Mutating a minibinder against a TerB family protein

The target is a TerB family tellurite resistance protein from Myxococcia.

Target sequence: MNVTLTETERLTFGALLRTLIRLGGYTTPDEQEVVHSVVADLIEVPLGGNVGDVLAALLERSAERYKDDESVRAAADEVTRPEAREAIYGALYEISATETITTGESSVLDWLAARWNIRIQNADIPAG

Starting binder sequence: NNSAPFKEWPPARQRRTLAMIARSKAQLEELIEEYRRTGDPDLGRRIIFVGAHYLANLEAVKR

A model of the two together, with the target as the first chain:
Amino acid sequence: MNVTLTETERLTFGALLRTLIRLGGYTTPDEQEVVHSVVADLIEVPLGGNVGDVLAALLERSAERYKDDESVRAAADEVTRPEAREAIYGALYEISATETITTGESSVLDWLAARWNIRIQNADIPAG
Amino acid sequence: NNSAPFKEWPPARQRRTLAMIARSKAQLEELIEEYRRTGDPDLGRRIIFVGAHYLANLEAVKR
């Protein structure tokens, strides 16, 4: 199901994505193609727009809003809607899965799933 | 769209999800092989993590 994220929810996604990028890189063309495709599904790109530009702007705005790891973790509490939590989690997992998932990445995602009460064995977990 | 049947997902998302499932299976094989060689408990935890998501995604595409 497509969910329309609020600005706060988009910024939280951006903040968490920045954390994963620092841990995983996702720098190859194949990985970037997945990142852009996932972002395009999660964040609507304006007609005639470029998903790379939307992503770059989102990451910049997220960095301005959430300046350190403590504030990034606190940002998770600002997302309260279950459908937004599941959409964001699924997108983050799918991006992290573009390479063999590291301990750092799995730790962040486990922490997030616990905080958002996401049950991975639930059939409603995003196909991210 | 978490609640929609897989058949109703956009085609690009369907393809991406199936590719992710295949990649996760390959990741599990790599992690298991390394775990057998080293016994590193960290690899065991990563195997459980990837495995749980792999199974959940397999279930999601059966919807």
């Amino acid at each position: 199901m497509n969910v329309t994220l609020t600005e706060t929810e988009r910024l939280t996604f951006g903040a968490l994505l920045r954390t994963l990028i620092r841990l995983g890189g996702y720098t190859t063309p194949d990985e970037q193609e997945v990142v852009h495709s996932v972002v395009a599904d999660l964040i609507e790109v304006p007609l005639g727009g470029n998903v790379g530009d939307v992503l770059a702007a989102l990451l910049e705005r997220s960095a301005e809003r959430y300046k350190d790891d403590e504030s990034v973790r606190a940002a998770a509490d600002e997302v309260t809607r279950p459908e937004a939590r599941e959409a964001i989690y699924g997108a983050l997992y799918e991006i992290s899965a573009t390479e063999t998932i590291t301990t750092g990445e799995s730790s962040v995602l486990d922490w997030l799933a616990a905080r958002w009460n996401i049950r991975i064995q639930n059939a409603d977990i995003p196909a991210g | 769209n978490n609640s929609a049947p897989f058949k109703e997902w956009p085609p690009a998302r369907q393809r991406r999800t199936l590719a992710m499932i295949a990649r996760s299976k390959a990741q599990l094989e790599e992690l298991i092989e390394e775990y057998r060689r080293t016994g590193d408990p960290d690899l065991g935890r990563r195997i459980i993590f990837v495995g749980a998501h792999y199974l959940a995604n397999l279930e999601a595409v059966k919807r």

All structures and binding effects described here are inferred by computation, and none has been measured.

Design 1. What does R16L, in the binder's first helix, do to the starting design?

Prediction: It is computed to be highly unfavorable, and the starting design remains the parent sequence. Binder Arg16 forms salt bridges with target Asp41 and Glu94, hydrogen bonds to Ser37 and lies against Val38. With leucine, the binder cannot be placed reliably on the target. A neutral hydrocarbon side chain offers neither charge nor hydrogen bonds, which this acidic patch probably requires.

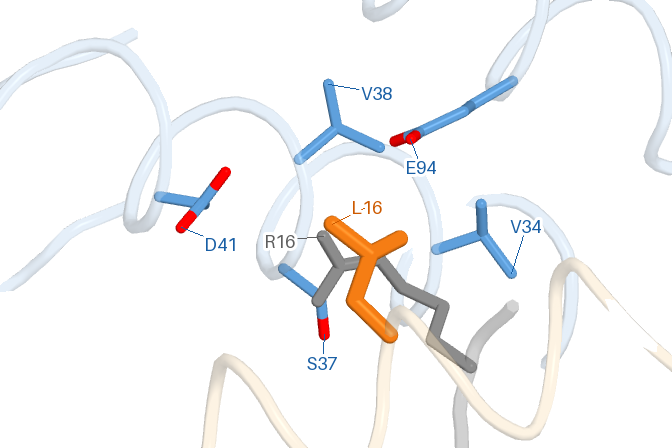
R16L near target Ser37, Val38, Asp41 and Glu94, with the old side chain gray, the new one orange and target residues blue. The close-ups each come from a single predicted structure, whose polar contacts are dashed; the description keeps to bonds found in a majority of the models.

Design 2. How does the binder fare with N1Y+Q27T?

Prediction: It is a much poorer predicted binder, so neither mutation is kept. In the first helix, Gln27 hydrogen bonds to the target backbone at Ala97 and Glu99. Threonine still meets target Thr100 but loses those bonds, probably for lack of reach. At the binder's N terminus, Asn1 rests against target Met1, whereas tyrosine only grazes Glu86 and Ala123. Either change could be responsible.

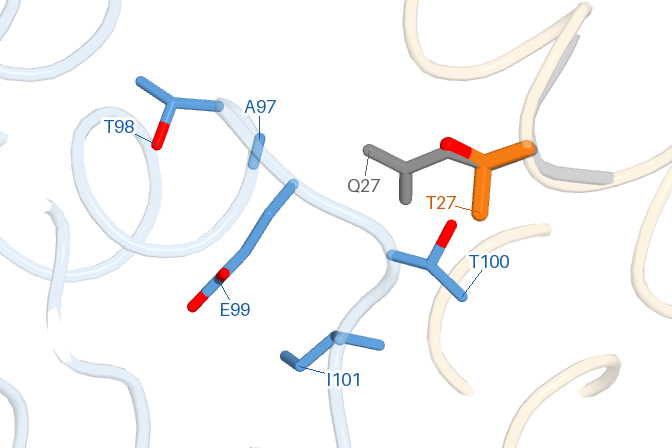
Q27T beside the target stretch from Ala97 to Ile101.

Design 3. What follows from Q14K+L31W, both in the first helix?

Prediction: The pair is predicted to boost binding and enters the parent sequence. Binder position 14 has no lasting target contact with either residue. Leu31 touches target Thr100, and the broader tryptophan ring reaches Ile101 as well. Binder Arg46 gains a hydrogen bond to target Thr103, while Gln27 loses its bond to the target's Ala97 backbone and Phe49 leaves target Ile101. Better coverage of this target loop may help, although the two mutations are not tested apart.

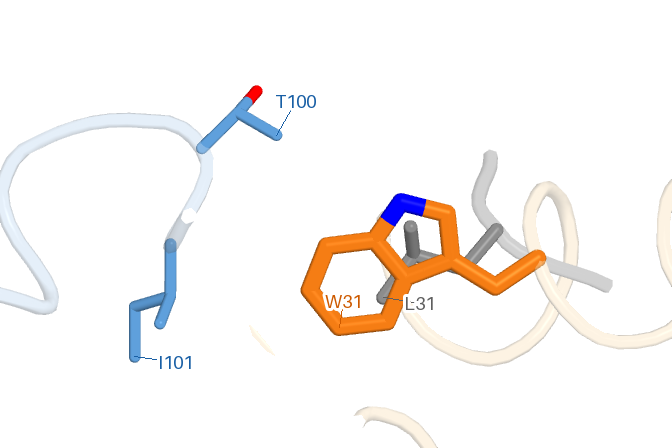
L31W with target Thr100 and Ile101.

Design 4. Does N2K+A12P make a difference?

Prediction: The pair is computed to be roughly neutral and is not carried forward. Binder position 2, in the N-terminal loop, stays clear of the target as asparagine or lysine. Position 12, in the first helix, just brushes target Ser37 as alanine or proline, so little is gained or lost.

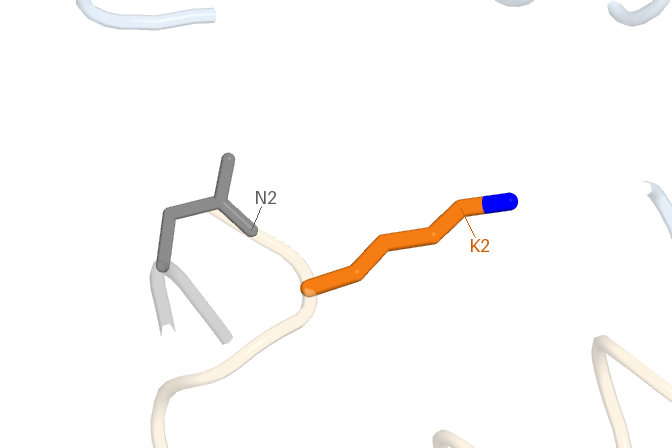
N2K, with the old binder laid onto the new pose and no target residue close enough to draw.

Design 5. What happens with R13K+R16Q in the first helix?

Prediction: Predicted binding is sharply diminished, and the parent sequence stands. No dependable binding arrangement emerges. Binder Arg13 has only glancing contact with target Asp41, Pro126 and Ala127, and lysine preserves its charge. The likelier cause is Gln16, which can donate hydrogen bonds but cannot replace arginine's salt bridges to target Asp41 and Glu94.

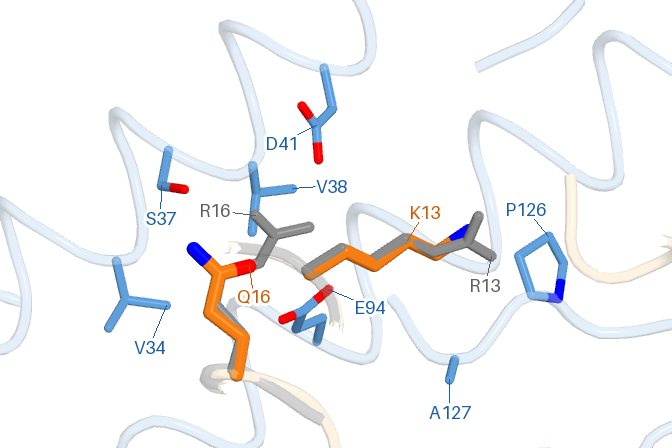
R13K+R16Q laid onto the earlier design's pose, with target Ser37, Asp41, Glu94, Pro126 and Ala127.

Design 6. How does R16T compare with the parent sequence?

Prediction: This is a far poorer predicted binder and is set aside. Its position on the target becomes uncertain. Threonine has a hydroxyl group, but it is short and uncharged, and seems unable to span target Ser37, Asp41 and Glu94 as binder Arg16 does. This single mutation shows that polarity alone is not enough here.

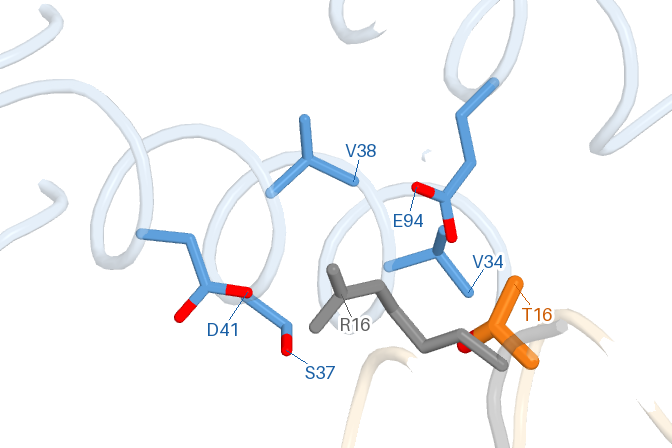
R16T laid onto the earlier design's pose, near target Ser37, Asp41 and Glu94.

Design 7. What is the effect of R16N+R63E?

Prediction: The combination is computed to be strongly unfavorable and is dropped. Binder Asn16 merely skims target Val34, Ser37 and Glu94, without arginine's salt bridges. The binder shifts, bringing its Arg23 against target Glu99 and its Ala52 against Ile120, which evidently does not compensate. The binder's C-terminal residue 63 holds no stable contact before or after, so position 16 is the more plausible cause.

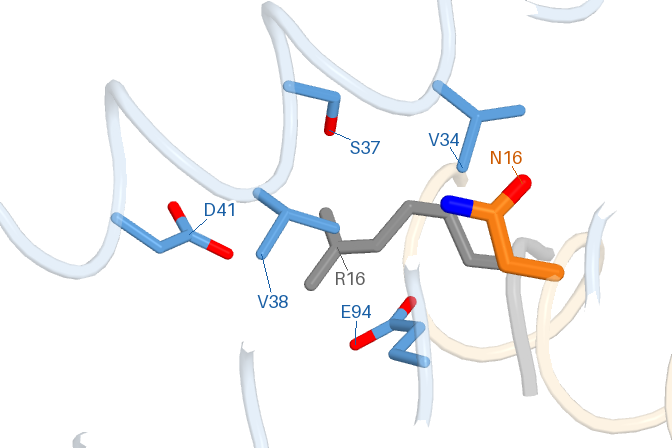
R16N with target Val34, Ser37, Val38, Asp41 and Glu94.

Design 8. What about D42H, in the binder's second helix?

Prediction: It is predicted to diminish binding, leaving the parent sequence unchanged. Binder Asp42 sits against target Thr103, a contact that becomes marginal with histidine. A carboxylate may suit the threonine hydroxyl better than a bulkier, mostly neutral ring does.

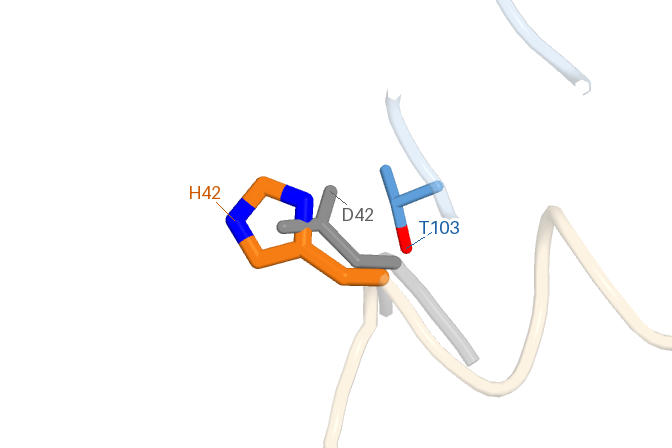
D42H next to target Thr103.

Design 9. How does the second helix respond to R46Y+F49L?

Prediction: The result is a poorer predicted binder, and both mutations are discarded. Binder Arg46 hydrogen bonds to the target's Ile101 backbone and to Thr103. Tyrosine instead leans on Thr103, Ser106 and Ser107 without those bonds. Binder Phe49 contacts target Tyr93, Ser106, Leu109 and Asp110, while the smaller leucine retains only Leu109 and Asp110.

The binder also moves. Its Arg45 gains a salt bridge with target Asp110, but its Trp31, Asp42 and Val50 lose their hold on target Thr100, Thr103 and Ile101, respectively. The lost hydrogen bonds, the lost aromatic packing or both may explain the decline.

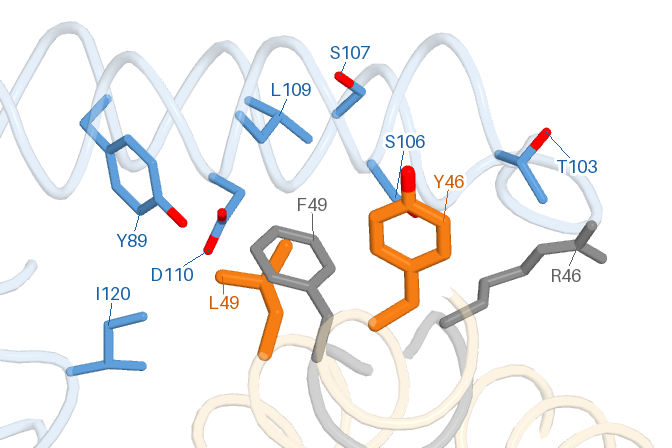
R46Y+F49L with target Thr103, Ser106, Ser107, Leu109 and Asp110.

Design 10. Where does R23V+R63Q leave the binder?

Prediction: Binding is predicted to diminish greatly, so the parent sequence is retained. The modelled complex has no trustworthy arrangement. Arg23, in the binder's first helix, hydrogen bonds to the target's Ala97 backbone and lies along Thr98. Valine has neither the length nor the hydrogen bond donors to do this. Binder Arg63 has no persistent contact to lose, which points toward position 23.

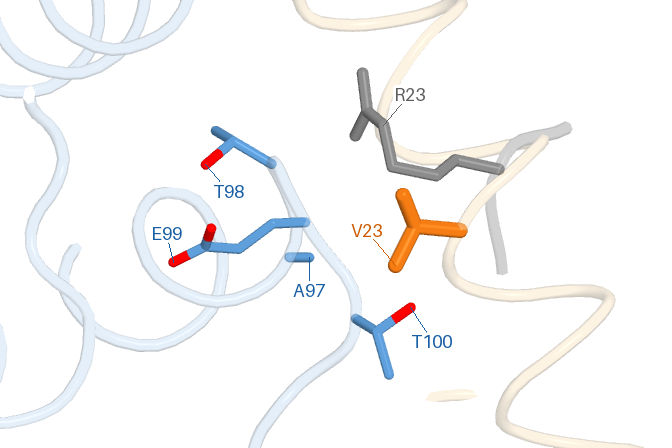
R23V near target Ala97, Thr98, Glu99 and Thr100.

Design 11. And R23E on its own?

Prediction: This mutation is computed to be very unfavorable and is not adopted. Again the binder finds no convincing placement. Binder Arg23 meets the target where a helix ends and leaves backbone carbonyls exposed, a natural site for a positively charged donor. Glutamate cannot donate a hydrogen bond to target Ala97 and may be repelled by nearby Glu99.

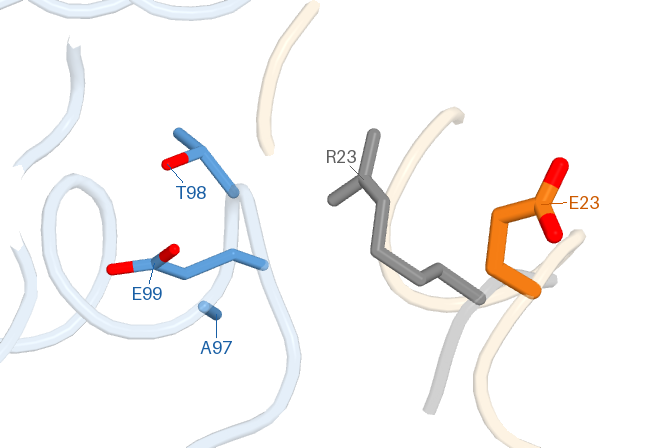
R23E laid onto the earlier design's pose, with target Ala97, Thr98 and Glu99.

Design 12. What does A52P do in the second helix?

Prediction: It yields a better predicted binder and joins Q14K+L31W in the parent sequence. Alanine and proline both make only faint contact with target Ile120. Binder Phe49 regains target Ile101, while Trp31, Asp42 and Arg46 lose packing against target Thr100, Thr103 and Thr102, respectively. These contacts do not clearly explain the gain. Proline usually disturbs a helix, and here it might subtly change how the helix sits.

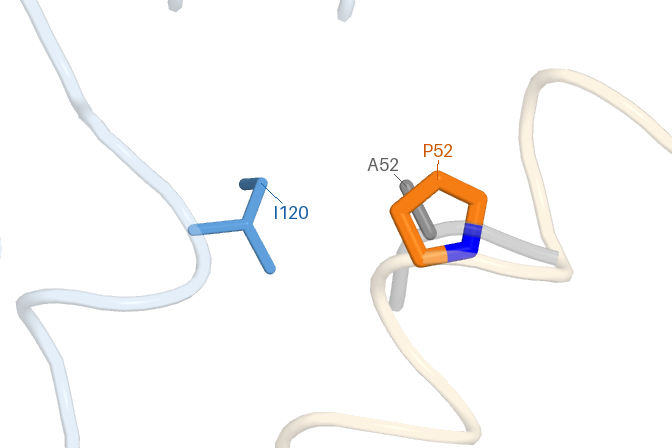
A52P beside target Ile120.

Design 13. How does R16H+A56I, with a mutation in each helix, turn out?

Prediction: Predicted binding falls steeply, and neither mutation is kept. The binder has no reliable position on the target. Histidine is shorter than arginine and usually neutral, so it probably cannot stand in for binder Arg16 at target Asp41 and Glu94. Isoleucine adds bulk where binder Ala56 meets target Ile120, but its own effect cannot be separated.

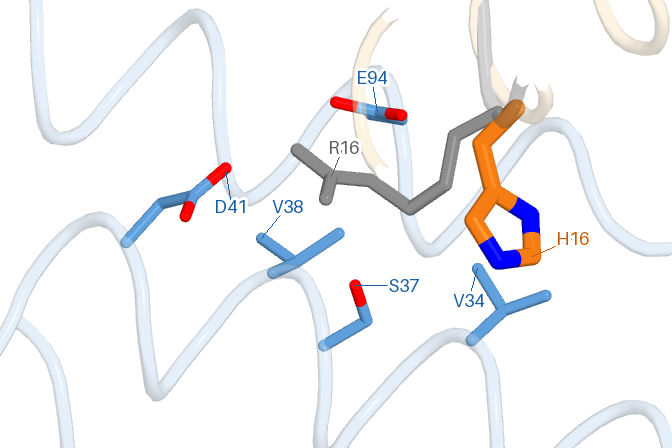
R16H laid onto the earlier design's pose, near target Ser37, Val38, Asp41 and Glu94.

Design 14. What comes of N2F+R23Q?

Prediction: The pair is computed to be unfavorable, and the parent sequence stays. Binder Asn2 hardly reaches target Ala123, whereas phenylalanine settles against Ile125, Pro126 and Ala127 in the target's tail. Binder Ala56 also picks up Ile125. However, Gln23 only grazes target Ala97 through Thr100, losing arginine's hydrogen bonds to the Ala97 and Thr98 backbone. That loss appears to outweigh the added hydrophobic contact.

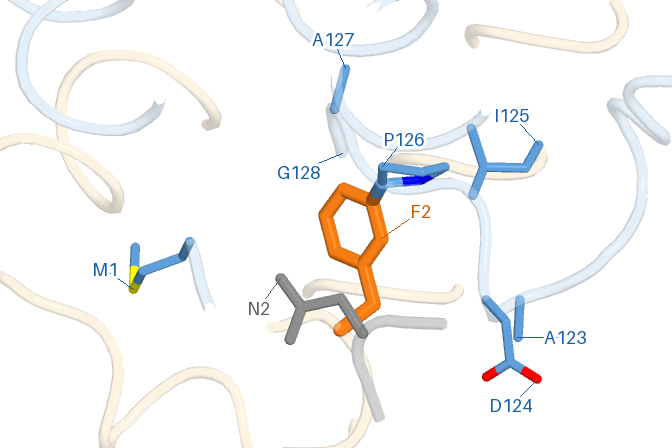
N2F with target Met1 and the stretch from Ala123 to Gly128.

Design 15. How does A12E+D42E affect the binder?

Prediction: These mutations are predicted to boost binding, and both pass into the parent sequence. Binder Ala12 and Asp42 have only slight contact with target Ser37 and Thr103, respectively, and each glutamate now hydrogen bonds to that same partner. The longer side chains probably bring a carboxylate within reach of each hydroxyl. Binder Arg46 also gains packing against target Thr100 and Ile101, while His53 loses packing against target Tyr89. Neither glutamate can be credited alone.

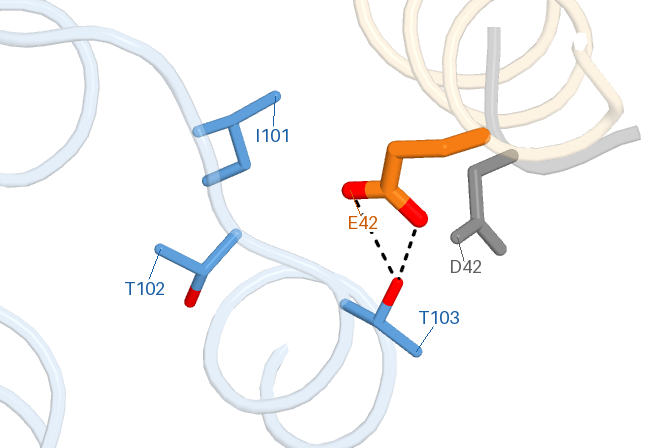
D42E with target Ile101, Thr102 and Thr103.

Design 16. What is the outcome of R16Y+E42H?

Prediction: The design is a much poorer predicted binder and is passed over. No well-defined complex results. Tyrosine is large but lacks the charge that binder Arg16 presents to target Asp41 and Glu94. Histidine removes the carboxylate with which binder Glu42 bonds to target Thr103. Given the earlier single mutations at these positions, both may contribute.

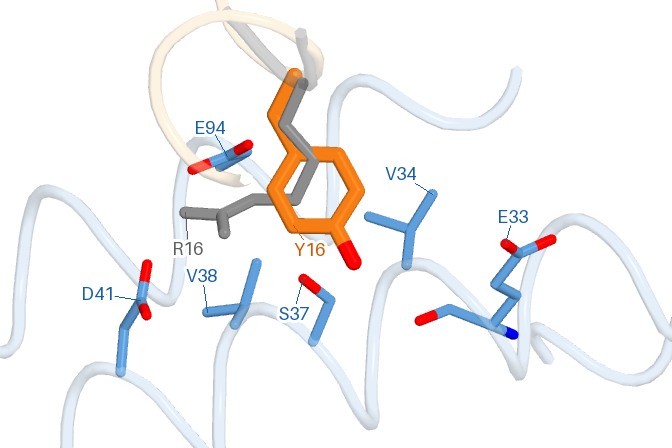
R16Y laid onto the earlier design's pose, with target Glu33, Ser37, Asp41 and Glu94.

Design 17. What changes with R16M+L55K?

Prediction: The pair is computed to be markedly unfavorable and is not retained. Binder Met16 still lies against target Ser37 and Val38, but arginine's hydrogen bond and salt bridges disappear, suggesting that a long, flexible chain is insufficient without charge. In the second helix, Lys55 gives up leucine's contact with target Asn122. Binder Glu12 also loses its bond to target Ser37, though Trp31 returns to target Thr100.

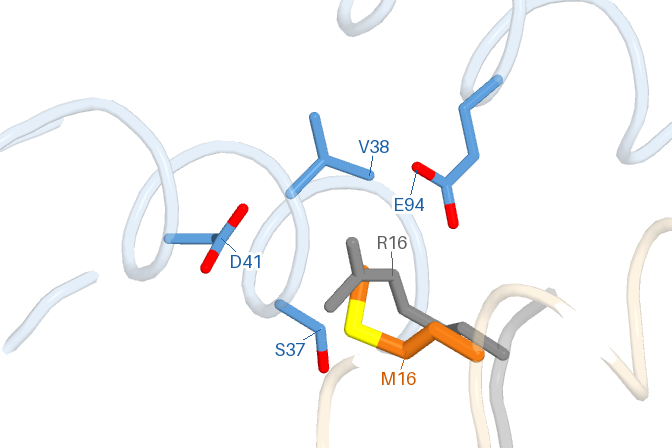
R16M with target Ser37, Val38, Asp41 and Glu94.

Design 18. Does E59Y, late in the second helix, alter binding?

Prediction: Predicted binding is essentially unchanged, and the parent sequence keeps Glu59. Neither side chain engages the target consistently, so the aromatic ring apparently has nothing to add.

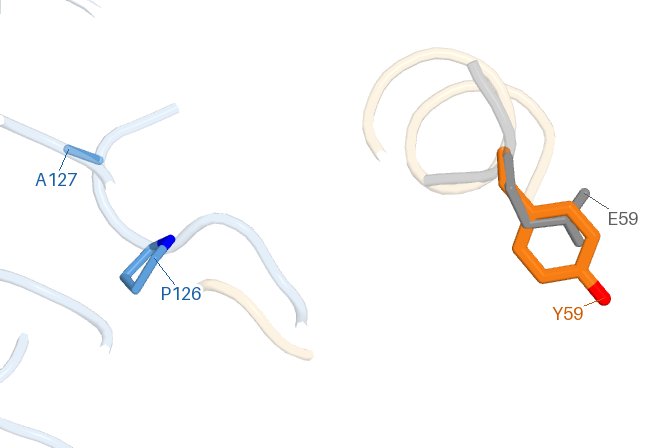
E59Y with target Pro126 and Ala127.

Design 19. What results from R15P+R63P?

Prediction: The prolines are predicted to diminish binding severely, and neither is kept. The binder's placement becomes unreliable. Binder Arg15 forms a salt bridge with target Glu33. Proline removes that charge and may distort the first helix right beside Arg16. Binder Arg63 has no regular target contact, making position 15 the likelier source, though this is not isolated.

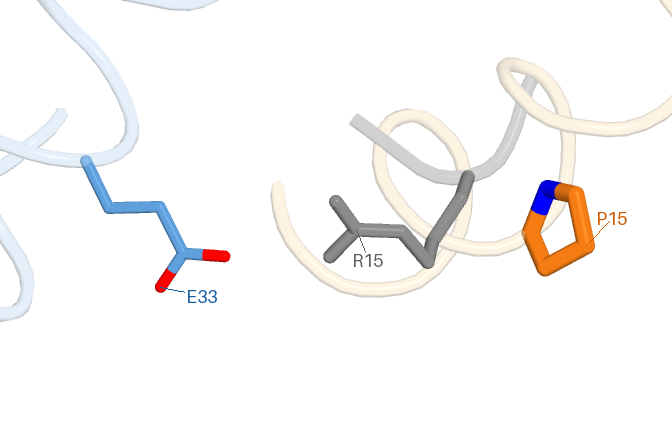
R15P laid onto the earlier design's pose, with target Glu33.

The best design overall is design 15, carrying A12E+Q14K+L31W+D42E+A52P. It is a far better predicted binder than the starting design, and its interface is modelled with confidence.

Final binder sequence: NNSAPFKEWPPERKRRTLAMIARSKAQLEEWIEEYRRTGDPELGRRIIFVGPHYLANLEAVKR

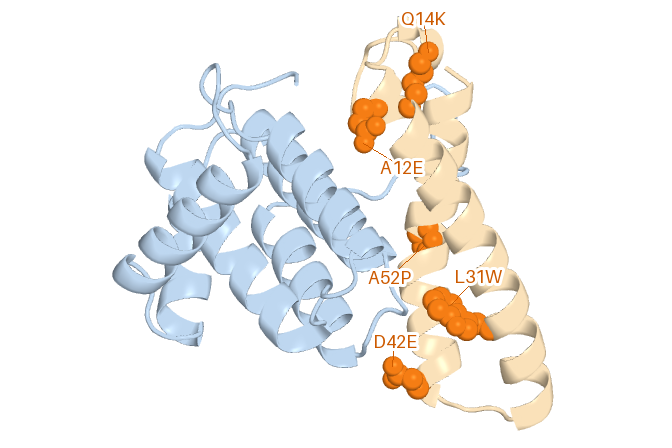
The whole final complex, with the target pale blue, the binder pale orange and side chains that differ from the start shown as orange spheres.

What does this target want from a binder? The predictions favor arginines on the binder's first helix: Arg16 for target Asp41, Glu94 and Ser37, Arg23 for the Ala97 and Thr98 backbone, and probably Arg15 for Glu33. They also favor the pairing of binder Glu12 and Glu42, which reach the hydroxyls of target Ser37 and Thr103.

On the second helix, the predictions favor keeping Arg46 by target Thr100 and Ile101 together with aromatic Phe49 against Tyr93, Ile101 and Leu109. Binder Met20 and His53 also meet target Tyr93, and Leu55 meets Asn122, but none of these is varied alone. Binder Pro52, beside target Ile120, helps for unclear reasons, and Lys14 and Trp31 are favored as a pair despite lacking firm contacts in the final model.

The predictions argue against neutral residues at binder position 16, short or acidic ones at 23, histidine at 42 and probably proline at 15. Added bulk at the binder's ends shows no predicted benefit in these designs.